Side-chain substitutions in an antibody against RelE

The target was RelE, the toxin of a toxin-antitoxin addiction module. Its site combined an N-terminal strand, neighbouring helices bearing hydrophobic and acidic side chains, and the C-terminal tail.

Target sequence: MYQILTTNEFDEKFNKLDKSVKIQIENEIEQLETNPYVGKSLGYKFFREKKVKNYRFYYLIYEEYVVVFVITISKKKDQQKAIDTIRVLIPYYREEIKKQFKQSSSKV

Starting antibody Fv: VH: QVQLVQSGAEVKKPGASVKVSCKASGYTFTSYYIHWVRQAPGQGLEWMGRIEPGNGDTKYAPRLQDRVTMTRDTSTSTVYMELSSLRSEDTAVYYCARERSWSGFRYWGQGTTVTVSS VL: DVVMTQSPLSLPVTLGQPASISCKSSQSLDSIINGGMLHWFQQRPGQSPRRLIYKVFIQSSGVPDRFSGSGSGTDFTLKISRVEAEDVGVYYCMQDLYPPFTFGQGTRLEIK

All structures and outcomes here were computed, and none was confirmed by experiment. Binder residues carry HC or LC for the heavy or light chain, each numbered sequentially; unprefixed residues belong to RelE. Each candidate was built on the best design so far, the template.

The first candidate combined HC Ser101 to Ile with LC Ser61 to Glu. The HC serine had hydrogen-bonded to Glu33 through both backbone and side chain, while the LC serine grazed Ile23. The pair seemed to hurt predicted binding. No reliable pose emerged; losing the HC hydroxyl may have mattered, but neither substitution was tested alone.

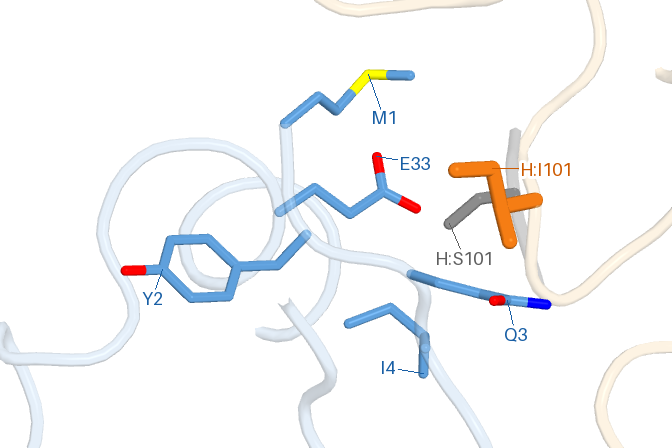
HC Ser101 to Ile near Gln3, Ile4 and Glu33, with the old side chain gray, the new one orange and target residues blue. In every panel, a dashed line is a polar contact in that particular model; the text follows the consensus of the predictions, so the two can differ.

HC Trp102 to Ile changed a CDR-H3 residue that lay against Ile4, Thr6, Phe10, Phe14 and Ile29. For this binder, the substitution hindered modelled binding. Isoleucine only brushed Ile4 and Thr6, and HC Arg50 and LC Phe101 lost Val108. The short, branched side chain probably could not reach across this hydrophobic patch.

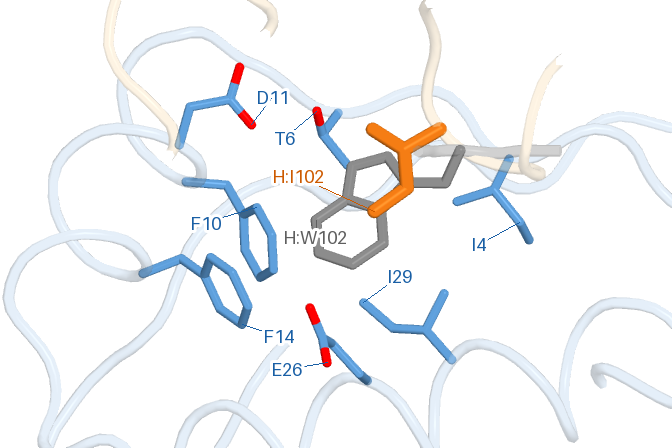
HC Trp102 to Ile beside Ile4, Thr6, Phe10, Phe14 and Ile29.

HC Trp102 to Ser replaced the same ring on the same patch. Predicted binding afterwards was sharply reduced. The complex could not be placed with confidence, plausibly because a small polar residue offered neither reach nor hydrophobic surface.

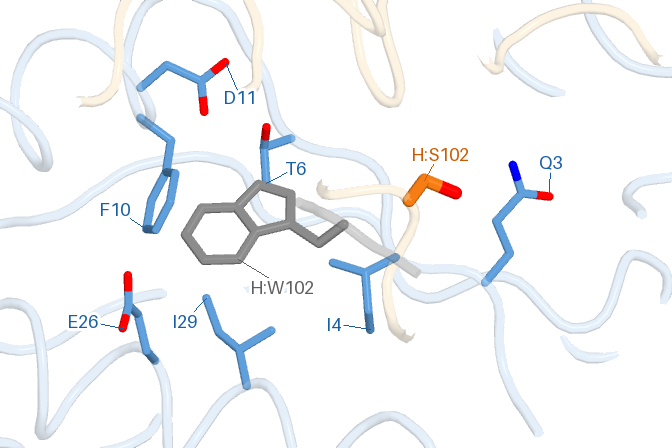
HC Trp102 to Ser, laid onto the template's pose, near Ile4, Phe10 and Ile29.

HC Arg50 to Tyr came with HC Arg106 to Glu. The former arginine had rested on Val108, and the latter had formed a salt bridge with Glu26. According to the structural model, the pair decreased binding. The pose was uncertain, though a carboxylate facing Glu26 would be expected to repel it.

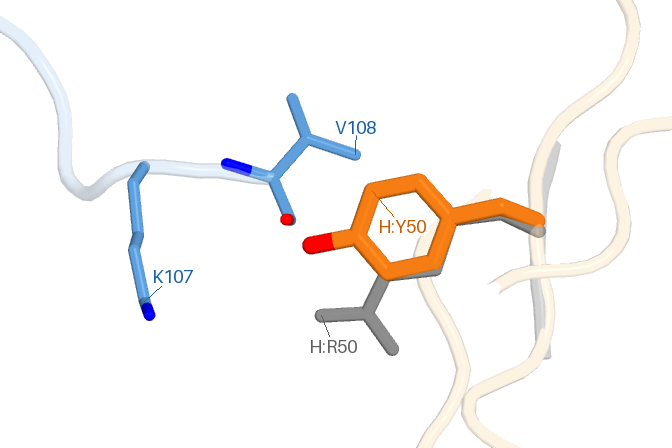
HC Arg50 to Tyr, laid onto the template's pose, near Lys107 and Val108.

HC Arg50 to Glu, made alone, reversed the charge beside Val108. It appeared to hurt computed binding. Glutamate found no stable contact, and LC Phe101 also lost Val108. Since that valine ends the chain, its terminal carboxylate may have disfavored an acidic neighbour.

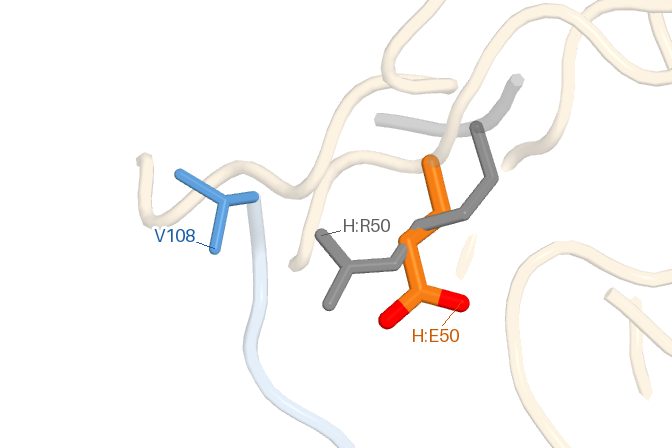
HC Arg50 to Glu beside Val108.

LC Ile33 to Val shortened a CDR-L1 side chain lying among Leu5, Phe69, Glu96 and Ile97. In this antibody, it helped predicted binding, and the candidate became the template. Valine exchanged Leu5 for Gln100, and LC Gly35 gained a main-chain hydrogen bond with Thr6. The smaller residue perhaps let the loop settle closer.

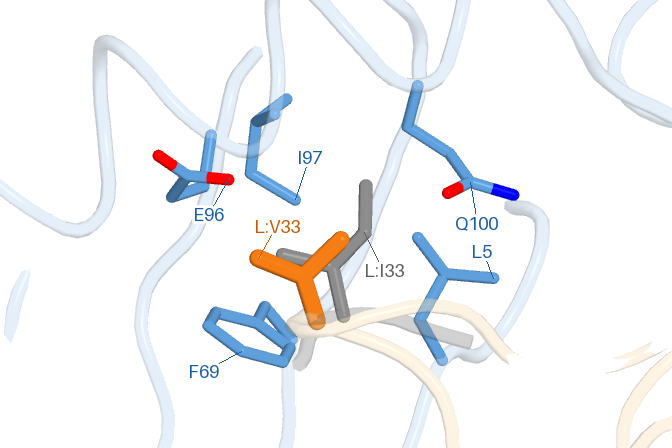
LC Ile33 to Val among Leu5, Phe69, Glu96, Ile97 and Gln100.

The next candidate carried LC Val33 to Leu, LC Phe57 to Asn and LC Tyr98 to Asn. The valine had touched Phe69, Glu96, Ile97 and Gln100, the phenylalanine had covered Asp11, Glu12 and Asn15, and the tyrosine had no regular partner. Modelled binding was reduced. Leucine regained Leu5 but lost Gln100, LC Asn57 kept only a backbone bond to Asn15, and CDR-L1 lost hydrogen bonds to Thr6 and Gln100. Either a displaced loop or the missing phenyl ring could have been responsible.

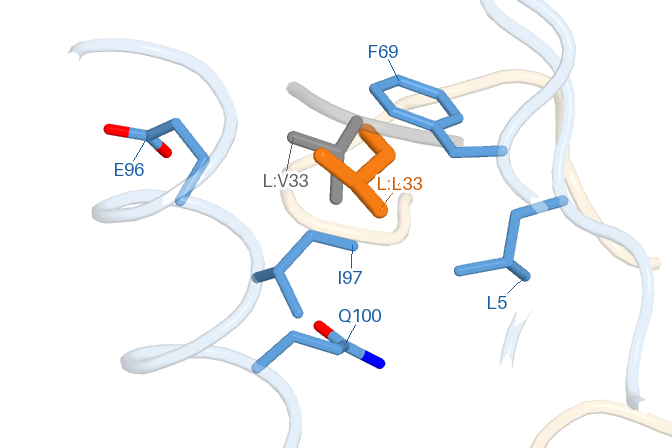
LC Val33 to Leu among Leu5, Phe69, Glu96, Ile97 and Gln100.

HC Arg100 to Gly was paired with LC Leu97 to Phe. The arginine had lain against Met1, Tyr2 and Glu33 and bonded to the Tyr2 backbone; the leucine just reached Gln100. In the model, the pair decreased binding. Glycine held no contact, phenylalanine still only skimmed Gln100, and LC Gly35 lost its bond to Thr6. Removing the arginine from an acidic surface was the likelier cost.

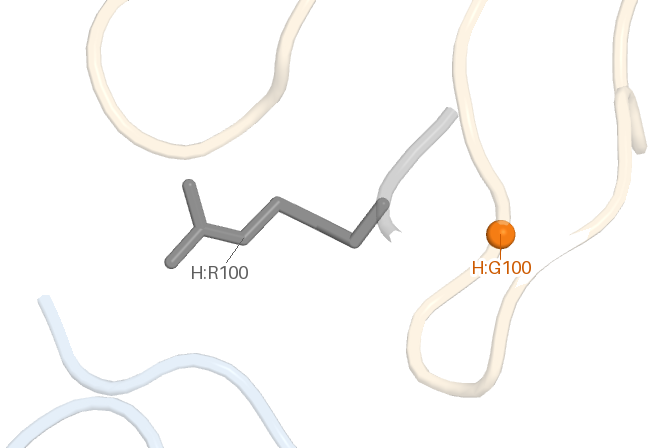
HC Arg100 to Gly, with the template laid onto the new pose and no target residue close enough to draw.

LC Gly35 to Pro altered the residue whose main chain bonded to Thr6. This seemed to help predicted binding and was carried forward. Proline gave up that bond but lay against Thr6, Thr7 and Asn8, while LC Ser31 lost its bond to Gln100. Added packing and a stiffer loop presumably outweighed those losses.

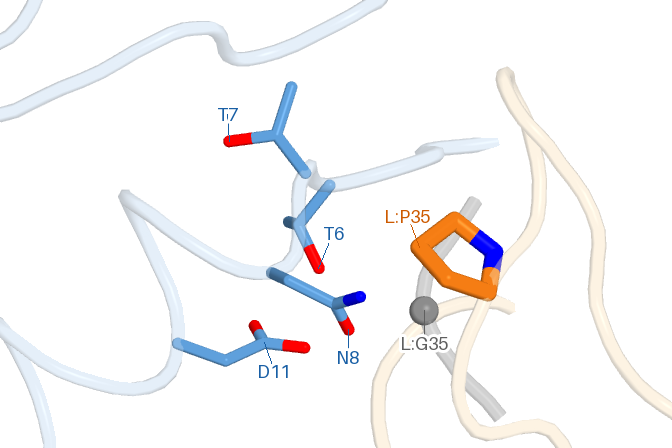
LC Gly35 to Pro beside Thr6, Thr7 and Asn8.

LC Phe57 to Met and LC Ile58 to Asp changed CDR-L2 residues that together covered Asp11, Glu12, Phe14 and Asn15. Computed binding afterwards was greatly reduced. There was no dependable pose to inspect, but aspartate would have replaced hydrophobic packing with a negative charge near Asp11, and the lost ring may have added to the cost.

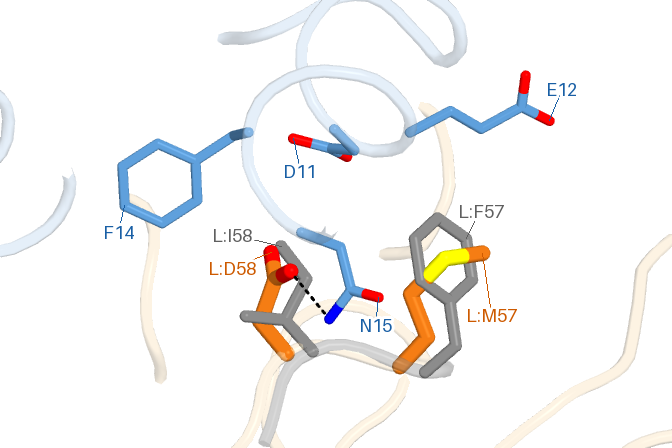
LC Phe57 to Met and LC Ile58 to Asp near Asp11, Glu12, Phe14 and Asn15.

LC Asp30 to Gly removed a side chain with no persistent target contact. According to the prediction, it decreased binding. Glycine made no contact either, while LC Ile32 lost Glu96 and HC Ser101 lost Gln3. Direct contacts did not explain this; the loop may have become too flexible.

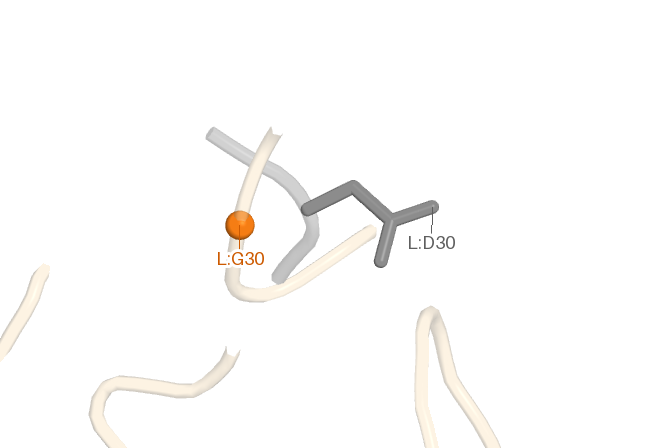
LC Asp30 to Gly, with the template laid onto the new pose and no target residue within drawing range.

LC Gly36 to Asn was combined with LC Leu97 to Phe, at positions then making no consistent contact. The pair appeared to help modelled binding, and both entered the template. Asparagine hydrogen-bonded to Asn8 and Asp11, and phenylalanine leaned on Gln100. LC Asn34 gained bonds to the Thr6 backbone, although HC Trp102 lost Thr6 and LC Phe57 its bond to Asn15. Both new side chains plausibly contributed by reaching previously unused surface.

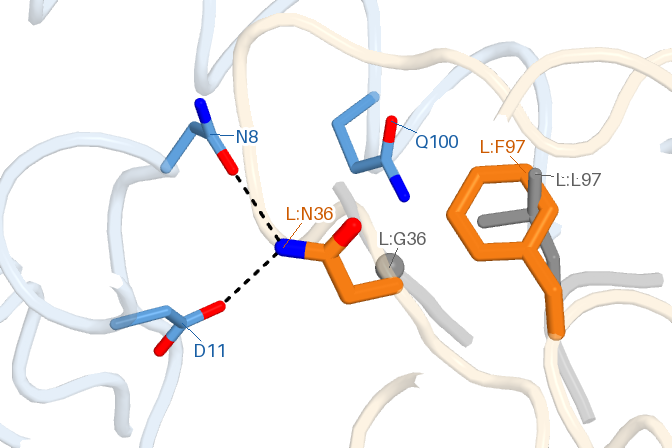
LC Gly36 to Asn and LC Leu97 to Phe with Asn8, Asp11 and Gln100.

HC Trp102 to Met came with LC Ile32 to Pro. The tryptophan had by then contacted Ile4, Phe10, Phe14, Glu26 and Ile29, and the isoleucine Tyr92 and Glu96. For this binder, the pair was predicted to be roughly binding-neutral, and the template stayed. Methionine retained Phe10, Phe14 and Ile29, and proline kept Glu96. A long, flexible hydrophobe apparently could stand in for the ring.

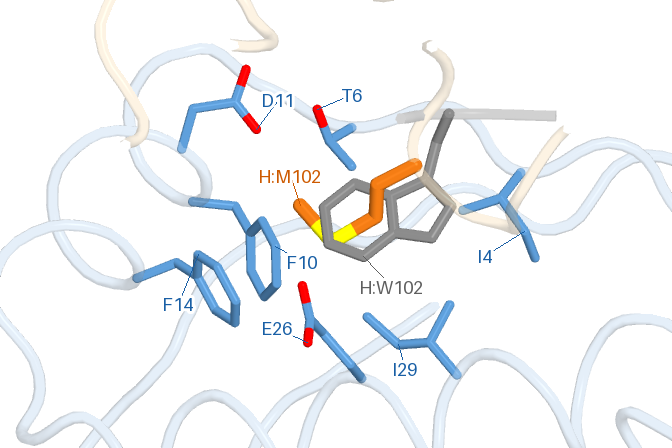
HC Trp102 to Met near Ile4, Phe10, Phe14 and Ile29.

Another candidate joined HC Ser31 to Asp, HC Trp102 to Met and LC Phe101 to Tyr. The serine had grazed Met1 and Thr34, the tryptophan occupied its hydrophobic patch, and the phenylalanine no longer had a stable partner. Predicted binding was improved, and all three were kept. Aspartate remained peripheral, methionine touched only Ile29, and tyrosine reached Val108, while HC Ser101 gained packing against Ile4. Better contact with the tail and strand may have helped, but no single substitution could be credited.

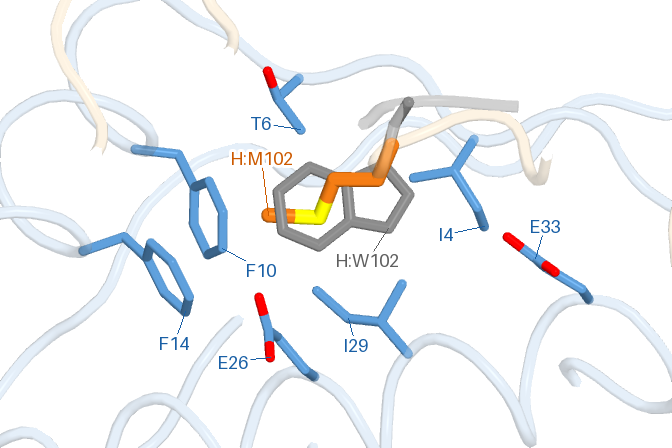
HC Trp102 to Met with Ile4, Phe10, Phe14, Ile29 and Glu33.

LC Val33 to Ile restored the starting residue where valine touched Phe69, Glu96, Ile97 and Gln100. According to the structural model, it decreased binding. Isoleucine kept the same partners, and HC Tyr33 and HC Ser101 even gained contacts. The contacts therefore left the result unexplained, though it matched the earlier preference for valine.

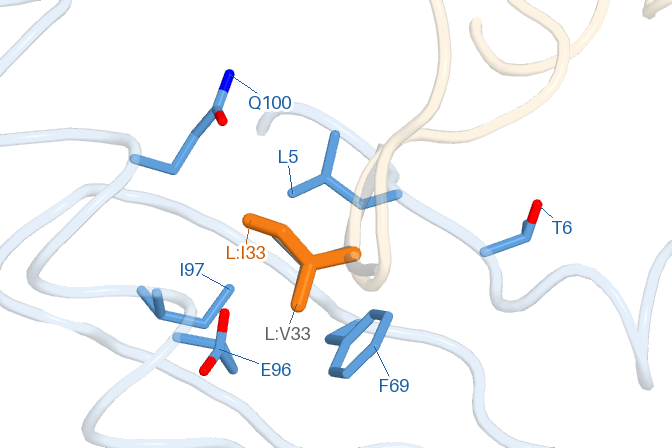
LC Val33 to Ile among Phe69, Glu96, Ile97 and Gln100.

The best design overall carried HC Asp31, HC Met102, LC Val33, LC Pro35, LC Asn36, LC Phe97 and LC Tyr101. It was predicted to bind far better than the start, with a confidently modelled interface.

Final sequence: VH: QVQLVQSGAEVKKPGASVKVSCKASGYTFTDYYIHWVRQAPGQGLEWMGRIEPGNGDTKYAPRLQDRVTMTRDTSTSTVYMELSSLRSEDTAVYYCARERSMSGFRYWGQGTTVTVSS VL: DVVMTQSPLSLPVTLGQPASISCKSSQSLDSIVNPNMLHWFQQRPGQSPRRLIYKVFIQSSGVPDRFSGSGSGTDFTLKISRVEAEDVGVYYCMQDFYPPYTFGQGTRLEIK

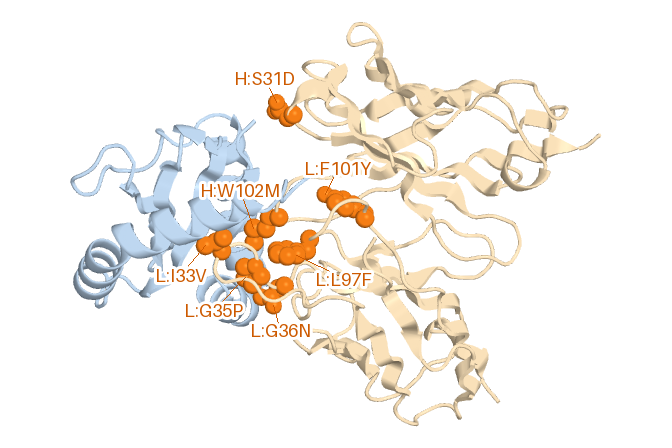
The whole final complex, with RelE pale blue, the binder pale orange and side chains that differ from the start as orange spheres.

Taken together, the predictions favored a closely fitted CDR-L1: compact LC Val33 against Phe69 and Ile97, rigid LC Pro35 along Thr6 to Asn8, and polar LC Asn36 facing Asn8 and Asp11, introduced alongside LC Phe97. They favored a long hydrophobe, tryptophan or methionine, at HC position 102 near Ile29, and retention of nonpolar LC Phe57 and LC Ile58 over the Asp11 to Asn15 helix. In the final model, LC Lys55 paired with Asp11, HC Arg100 with Glu30 and Glu33, and HC Glu99 with Lys107, while HC Arg50 and LC Tyr101 held Val108.

The predictions disfavored short side chains at HC position 102, isoleucine at LC position 33, an acid at HC position 50 and glycine at LC position 30. Less certainly, because those substitutions came in pairs, they also argued against acids at HC position 106 or LC position 58, and against giving up HC Arg100 or HC Ser101.